# Designing a nanobody interface against a histidine kinase

The target was a histidine kinase from Eubacteriales.

Target sequence: MRDDAKEFEFALEQKNQELMEKQDYEIKLATLNERNRIAREIHDSVGHVMSSSILQVGALIATLQDKNAEESLINLKNTLTEGMNSIRNSVHDLHDDSMDLDSQLYALVREFSFCKLSYEYDAQSSPNIKMSYSVIAVVKEALSNIIKHSDATAASIVFRELPGFYQLIISDNGSPKKFDLEKGMGLSSIKARIEGLKGHVHLSSEKGFKIFISMPKEAENKLKQGDH

Starting nanobody (VHH), numbered sequentially along the chain: EVQLVESGGGVVQPGGSLRLSCAASGFTFEDYAMSWVRQAPGKGPEWVSAIPAFIDHGYYADSVKGRFTISRDNSKNTLYLQMNSLRPEDTALYYCAKDNEGDGKKGFTISSQGTLVTVSS

Modelled complex:
């Protein structure tokens, strides 16, 4: 039997963890939004200057009677056009709403020092940003659960792409018997996040603890392709 | 040796149904994702459906969603594809495939034979 002070303290710890996870997500979203704002600012300011300069050189070429000067202006126009294309490519990279999930998961792996952790990432396509953040949140929660298992000596994370779905498998070799009481909220959060992606979760505790996850690649559209 | 043997193909009329089976041996069947792939005459291979290891949920290509159902019976080492509301464009040679991830090989092991499904009047 737990007294009321301990139940209240546990509830506060759970709420604080939820608030920290929400704050982490909001910071990452704000970073992506700032990258997009910067991309628009570059396009609006530098892109307009470059486009205006290309037009002015074009107008000079059209009205100039000197063939030597014309050749130099054509070369300048080409140089400006190449510069504009380089800026467009750099802005496109900033404007890309996909994230490098591999790098983000690897950063979590590098920070994890509780036990040996193997990491495998095998996907050719990038998950969309909603799925990517959900996967990161799931991996963070699962790794936190492993730390709470003091006897785990090895763990693994596998993310891979199959036709039609992504698969995420997180496992450890620790004892699972104390999982249900402390991990129920965290496992519930994992299930809820994956179900929000129209994915599925299977939990196994027979030889350590394993979380098997599948998620469809396509965002589901309730209206199908409109044929009916 | 991994072996995958399909059966259940045949000739049916449009709107008909067929159930394909794939008998698997030479590996621990329940540990691997399994897929159906088809190849229509004059076309390249097309992924049709897949079912993950340990998860009782199938994934489908858009062209077959709502008409086809993938399932597996781990006690019989058998993969199934229930095909309903068949259309002429479903005519193809159907193969089952084993995911090789975790075996030191990449990609899928696909049977060499397949089972022919012909949908015509």
């Amino acid at each position: 039997m737990r007294d009321d002070a301990k139940e209240f303290e546990f509830a506060l710890e759970q709420k604080n963890q939820e608030l920290m996870e929400k704050q982490d997500y909001e910071i990452k979203l704000a970073t992506l939004n700032e990258r997009n704002r910067i991309a628009r600012e570059i396009h609006d300011s530098v892109g307009h200057v470059m486009s205006s300069s290309i037009l002015q050189v074009g107008a000079l070429i059209a009205t100039l009677q000197d063939k030597n000067a014309e050749e130099s202006l054509i070369n300048l126009k080409n140089t400006l056009t190449e510069g504009m294309n380089s800026i467009r490519n750099s802005v496109h990279d900033l404007h890309d709403d996909s994230m490098d999930l591999d790098s983000q998961l690897y950063a979590l792996v590098r920070e994890f020092s509780f036990c040996k952790l193997s990491y495998e990432y095998d996907a050719q396509s990038s998950p969309n940003i909603k799925m990517s953040y959900s996967v990161i949140a799931v991996v963070k929660e699962a790794l936190s659960n492993i730390i709470k298992h003091s006897d785990a000596t090895a763990a693994s994370i596998v993310f891979r792409e199959l036709p039609g779905f992504y698969q995420l498998i997180i496992s450890d070799n620790g004892s699972p018997k104390k999982f249900d009481l402390e991990k129920g909220m965290g496992l519930s959060s994992i299930k809820a996040r994956i179900e929000g992606l129209k994915g599925h979760v299977h939990l196994s505790s027979e030889k350590g603890f394993k979380i098997f996850i599948s998620m469809p690649k396509e965002a589901e559209n309730k209206l199908k392709q409109g044929d009916h | 040796e991994v072996q995958l043997v399909e059966s259940g193909g045949g000739v049916v009329q449009p709107g008909g149904s067929l159930r394909l089976s794939c008998a698997a041996s030479g590996f621990t069947f329940e540990d691997y994702a399994m897929s159906w792939v088809r190849q229509a005459p004059g076309k390249g291979p097309e992924w049709v459906s897949a079912i993950p290891a340990f998860i009782d949920h199938g994934y489908y290509a858009d062209s077959v969603k709502g008409r086809f159902t993938i399932s597996r019976d781990n006690s019989k080492n058998t993969l199934y594809l229930q095909m309903n509301s068949l259309r002429p464009e479903d005519t193809a040679l159907y193969y089952c495939a084993k995911d090789n991830e975790g075996d030191g090989k990449k990609g899928f092991t696909i049977s060499s034979q397949g089972t022919l499904v012909t949908v015509s009047s």

All effects on binding were inferred from computed models of the complex, so neither structures nor outcomes were measured.

## Binder Tyr59 and the target strand around Ser214

The first candidate, Y59R+E101D, was predicted to impair binding severely. In the starting design, binder Tyr59 lay against target Phe165, Ser214, Met215 and Pro216 and hydrogen-bonded to Ser214. Binder Glu101 touched target Arg160 but also sat near the target's acidic Glu120 and Asp122. Arginine replaced a flat ring with a flexible, charged chain, while aspartate kept the negative charge on a shorter one. The complex could not be modelled reliably, so lost ring packing was only a plausible cause. The starting design remained the parent, the best design so far and the basis for the next mutations.

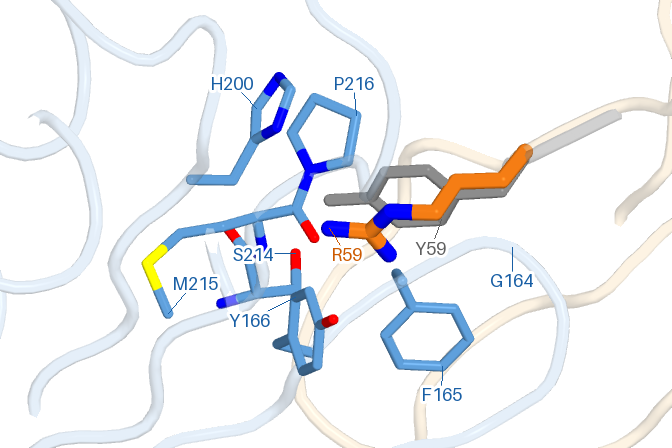
Y59R laid onto the parent's pose near target Phe165, Ser214 and Pro216, with the old side chain gray, the new one orange and target residues blue. In every panel, a dashed line is a polar contact in that particular model; the text goes by what most predictions agree on, which may be fewer bonds.

With F54Q+Y59S, predicted binding was reduced. Binder Phe54 had rested on target His202 and Phe212, and glutamine kept both contacts while adding a hydrogen bond to His202. Binder Ser59, however, reached only target Gly164. The nanobody shifted, gaining a salt bridge from its Asp31 to target Lys210 but losing the hydrogen bond from its His57 to target His200. The new polar contacts apparently did not repay these losses, and the parent was kept.

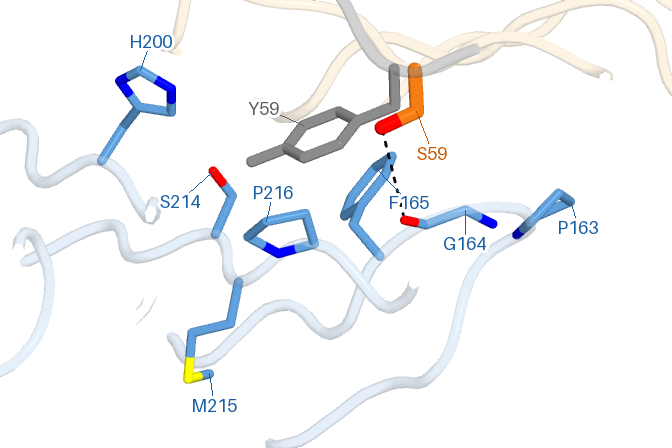
Y59S beside target Gly164, Phe165, Ser214 and Pro216.

The modelled interface deteriorated sharply with A50G+Y59H. Binder Ala50 and Tyr59 had both touched target Phe165. Glycine removed a methyl group and histidine offered a smaller, more polar ring, so the pair may have covered that phenylalanine poorly. No dependable pose emerged to confirm this, and both mutations were dropped.

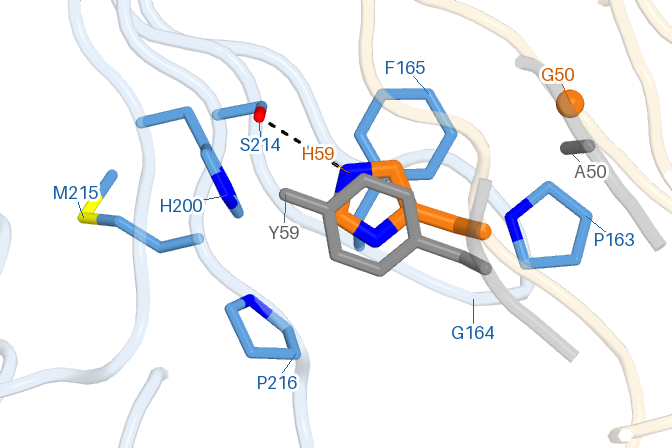
A50G+Y59H with target Phe165, Ser214 and Pro216.

## The target patches at His202 and Leu162

F54Y+D99L improved predicted binding. Binder Tyr54 preserved the packing against target His202 and Phe212 and added a backbone hydrogen bond with His202. Binder Leu99 gave up the aspartate's salt bridge to target Arg160 but stayed against target Leu162, a natural partner for a nonpolar side chain. The pose also shifted, and binder Glu101 no longer lay near target Glu120. Better hydrophobic matching, the added bond or less repulsion could each have contributed. This candidate became the parent.

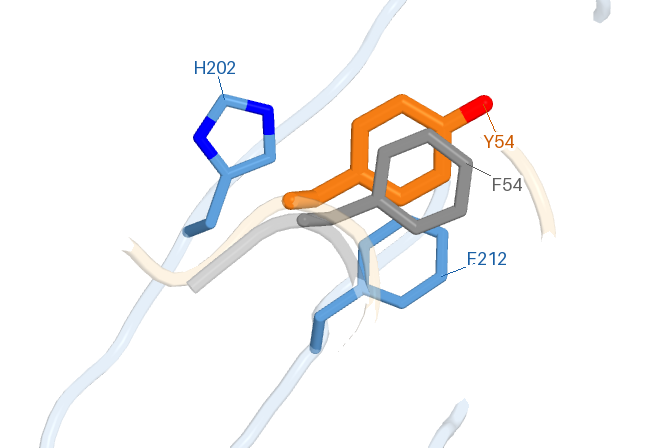
F54Y next to target His202 and Phe212.

## The surface between target Phe165 and His200

Y59N+G104S was expected to reduce affinity greatly. In the new parent, binder Tyr59 contacted target Gly164, Phe165, Ser214 and Pro216 and still bonded to Ser214, whereas binder Gly104 only grazed target Glu120. Asparagine can form hydrogen bonds but lacks tyrosine's reach and broad face, making Y59N the likelier cause. The candidate had no trustworthy pose and was set aside.

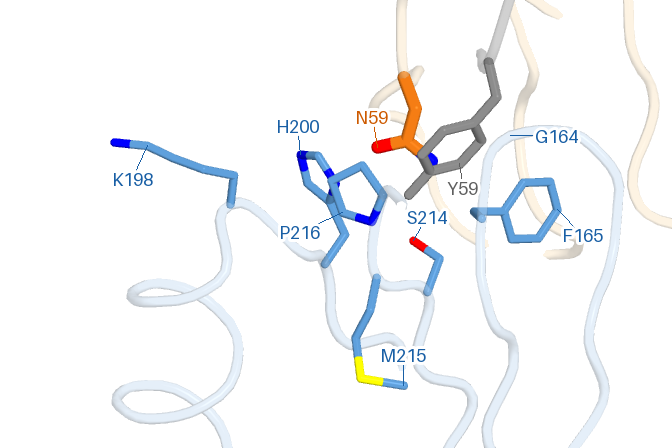
Y59N among target Gly164, Phe165, Ser214 and Pro216.

For I55M+Y59F, predicted binding fell far below the parent's. Binder Ile55 had fitted against target His200, Phe212, Ile213 and Ser214, and methionine exchanged its branched shape for a longer, more flexible one. Phenylalanine at binder position 59 kept the ring but lacked the hydroxyl for bonding to target Ser214. Although both mutations were chemically conservative, the nanobody could not be placed with confidence, and neither was retained.

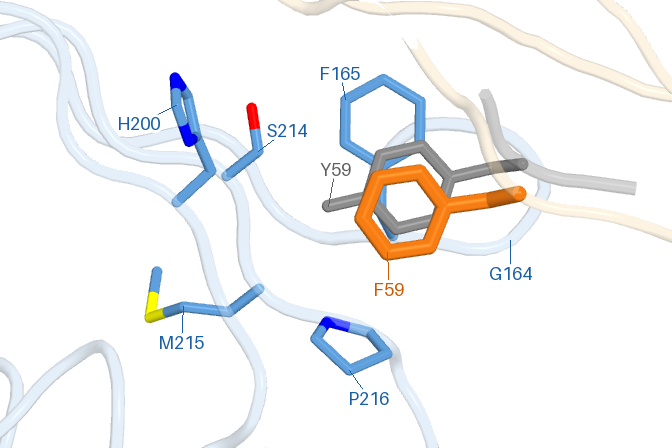
Y59F facing target Phe165, Ser214 and Pro216.

A50W+Y59H caused a large deterioration of the modelled interface. Tryptophan may have crowded the space where binder Ala50 met target Phe165, and histidine probably could not reproduce the contacts of binder Tyr59. No reliable arrangement was found, and the parent stood. Because both the smaller and the larger residue at position 50 came with Y59H, that position's own size preference remained unknown.

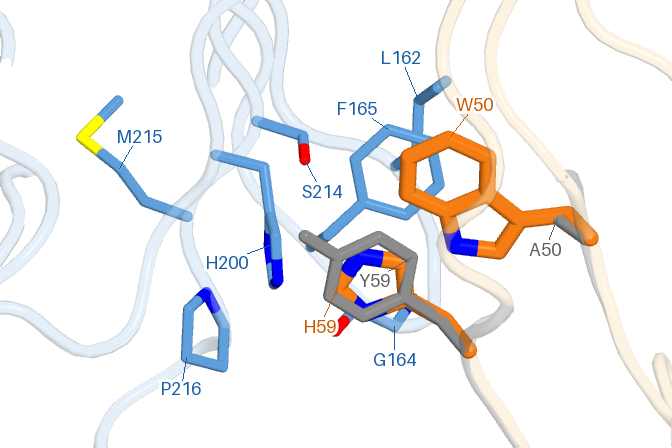
A50W+Y59H superimposed on the parent's pose, with target Leu162, Phe165 and Ser214.

## The rim near target Asp122

D31E+K105E left predicted binding essentially unchanged. Binder position 31 had no persistent target contact as either aspartate or glutamate. Binder Lys105 had only brushed target Asp122, and its replacement made no lasting contact. Even a charge reversal was tolerated, presumably because the side chain was so little engaged. The parent was retained.

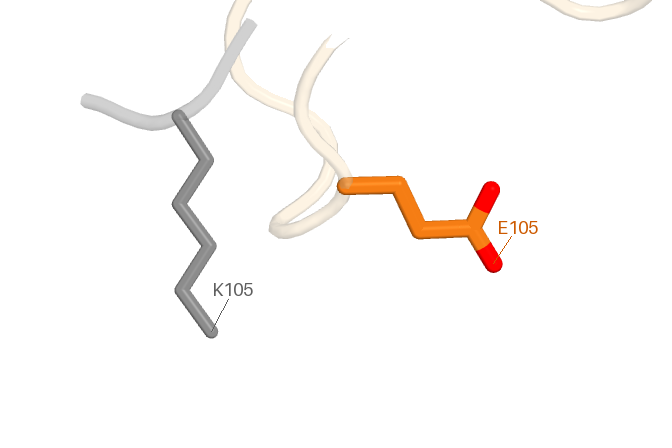
K105E with the parent laid onto the candidate's pose and no target residue close enough to draw.

## Binder positions 52 to 57 and the target strands

Y54L+H57Q was predicted to weaken binding substantially. Binder Tyr54 had engaged target His202 and Phe212, while binder His57 both touched and hydrogen-bonded to target His200. The mutations removed two rings from a surface itself rich in rings, which may have spoiled the fit. Without a credible pose their effects could not be traced, and neither went forward.

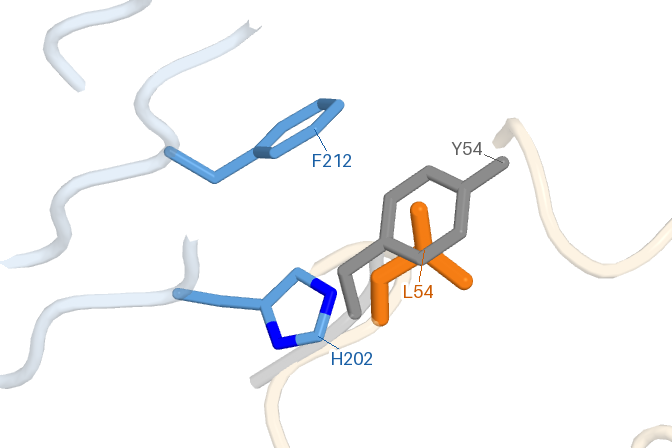
Y54L placed on the parent's pose beside target His202 and Phe212.

A33N+Y54G was expected to enhance affinity. Binder Ala33 had made no stable contact, but asparagine hydrogen-bonded to target Gln167, a suitable partner because both amides can donate and accept. Binder Gly54 lost the backbone bond and kept only a glancing contact with target His202 and Phe212. Meanwhile, binder Ile55 left target Ile213 and Ser214 and gained Val201. The new bond may have outweighed the lost ring, or glycine may have let the loop settle differently. An aromatic residue at position 54 was evidently dispensable here, and this candidate became the parent.

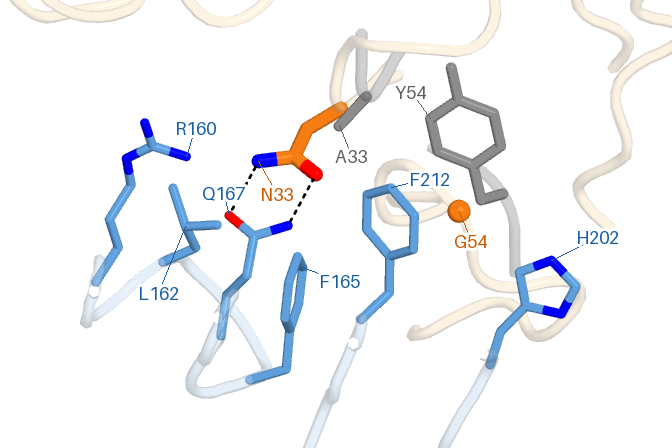
A33N+Y54G with target Gln167, His202 and Phe212.

Predicted binding dropped steeply with H57Y+Y59G. In the parent, binder His57 bonded to target His200, and binder Tyr59 bonded to target Ser214 while covering Phe165 and Pro216. Glycine removed that side chain altogether, and a tyrosine two positions earlier apparently could not substitute. Modelling gave no convincing complex, so the pair was discarded.

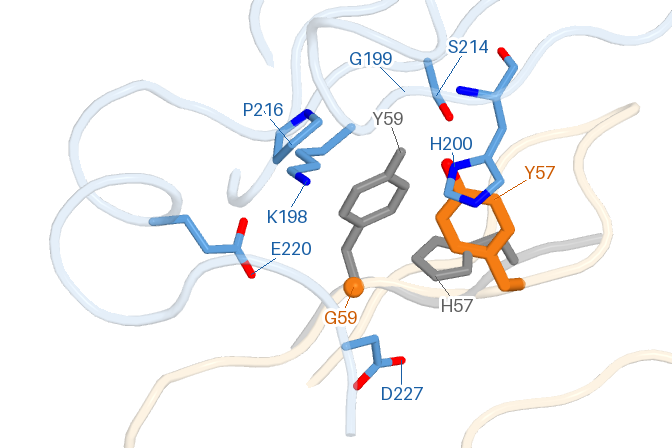
H57Y+Y59G overlaid on the parent's pose near target His200, Ser214 and Pro216.

P52L+G54W made the modelled interface much worse. Binder Pro52 had sat against target Phe165 and Ser214, while binder Gly54 hardly reached the target. Proline restricts the backbone and glycine frees it, so replacing both with larger residues could have reshaped the loop. The pose was too uncertain to test that idea, and the parent stayed.

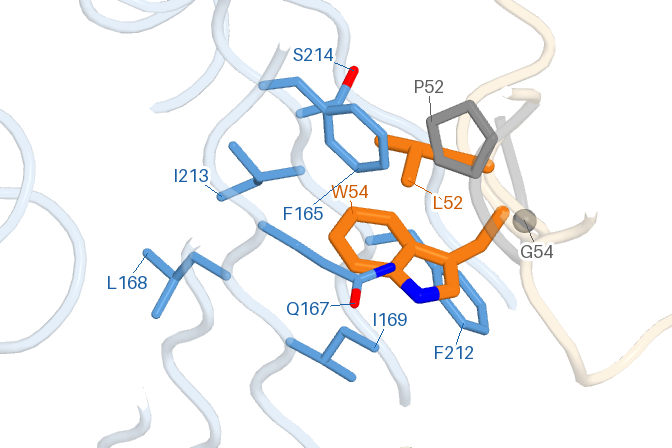
P52L+G54W laid onto the parent's pose, with target Phe165, Gln167, Phe212 and Ser214.

With N33V+I55T, predicted binding was greatly reduced. Binder Val33 touched target Leu162 but could not keep the hydrogen bond to target Gln167. Binder Thr55, smaller and more polar than isoleucine, merely skimmed target His200 and lost Val201 and Phe212. Binder Ala50 gained contact with target Phe165, and binder Gly54 formed a backbone bond with target His202, but these seemingly could not offset the lost amide bond and hydrophobic packing. Neither mutation was kept.

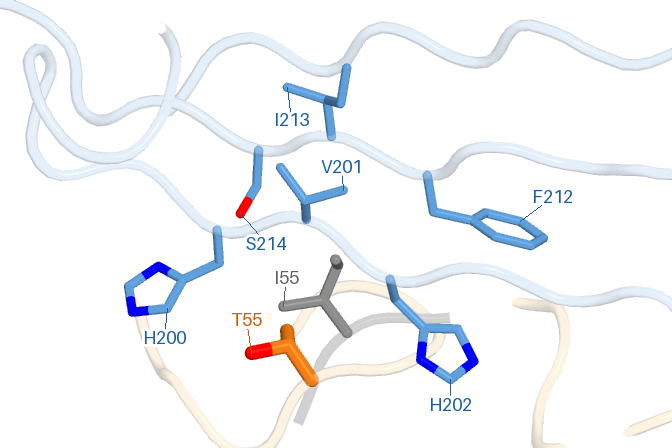
I55T beside target His200, Val201 and Phe212.

## The target stretch from Arg160 to Gln167

L99Y+E101K had no appreciable effect on predicted binding. Binder Tyr99 kept the contact with target Leu162, added packing against Arg160 and hydrogen-bonded to Asp122, and binder Asn33 also reached target Leu162. Binder Glu101, however, had formed a salt bridge with target Arg160 in this parent, and lysine scarcely touched that like-charged residue. Gains and losses may have cancelled, and the parent was not replaced.

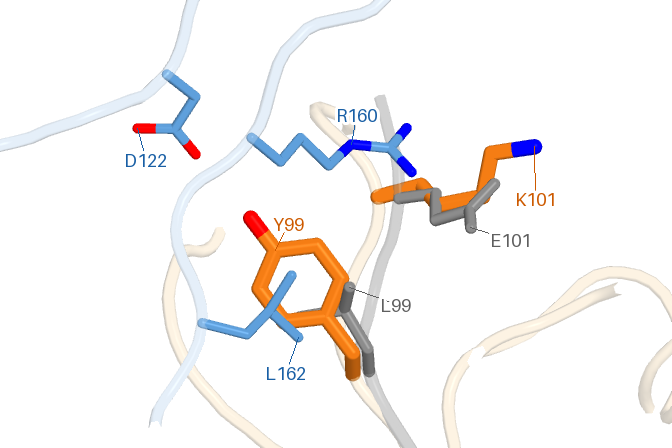
L99Y+E101K with target Asp122, Arg160 and Leu162.

A53N+Y59F was predicted to impair binding strongly. Binder Ala53 had lightly touched target Gln167 and Phe212, and asparagine gained a hydrogen bond to Gln167. Binder Phe59 still lay against target Phe165, Ser214 and Pro216, and now Met215, but lacked the bond to Ser214. The pose shifted, bringing binder Ile55 against target His202. Since ring packing survived, the result suggested a role for the tyrosine hydroxyl, although A53N could also have disturbed the fit. The candidate was not adopted.

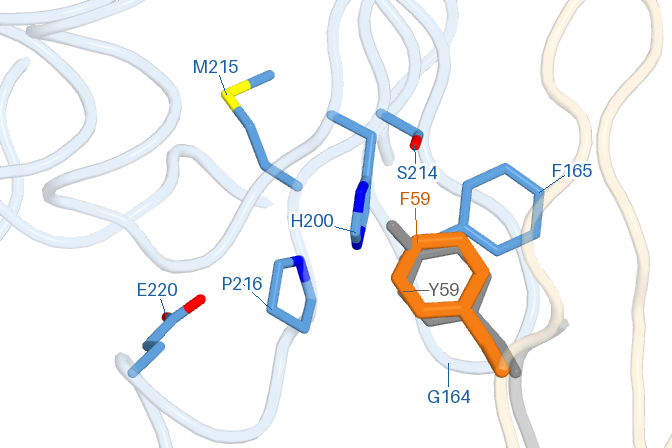
Y59F against target Phe165, Ser214, Met215 and Pro216.

## The interface as a whole

The best design carried A33N+F54G+D99L relative to the start. Its predicted binding was greatly improved, and its interface was modelled with confidence.

Final sequence: EVQLVESGGGVVQPGGSLRLSCAASGFTFEDYNMSWVRQAPGKGPEWVSAIPAGIDHGYYADSVKGRFTISRDNSKNTLYLQMNSLRPEDTALYYCAKLNEGDGKKGFTISSQGTLVTVSS

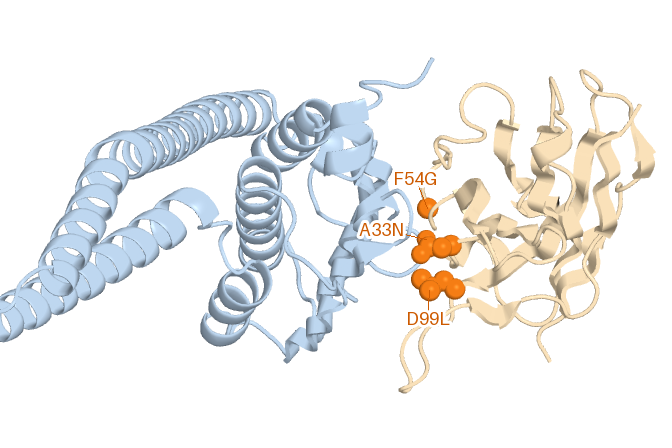
The whole final complex, with the target pale blue, the binder pale orange and the side chains that differ from the start as orange spheres.

The predictions favored tyrosine at binder position 59, with its ring against target Phe165 and Pro216 and a hydrogen bond to Ser214. Every candidate that replaced it fared worse, though each also carried a second mutation. Nonpolar packing surrounded it: binder Trp47 on target Pro163 and Gly164, binder Pro52 on target Phe165 and Ser214, binder Ile55 on target His200, Val201 and Phe212, and binder Leu99 on target Leu162.

The favored polar partners were an amide at binder position 33 for target Gln167 and histidine at binder position 57 for target His200. Salt bridges joined binder Glu101 to target Arg160 and binder Lys106 to target Asp122. Binder position 54 needed no side chain when paired with Asn33, and positions 31 and 105 tolerated glutamate.

The predictions argued against replacing binder Tyr59, even with phenylalanine. With less certainty, since the mutations came in pairs, they also disfavored adding bulk at binder positions 52 and 54 together, or giving up the binder's Asn33, Ile55 or His57.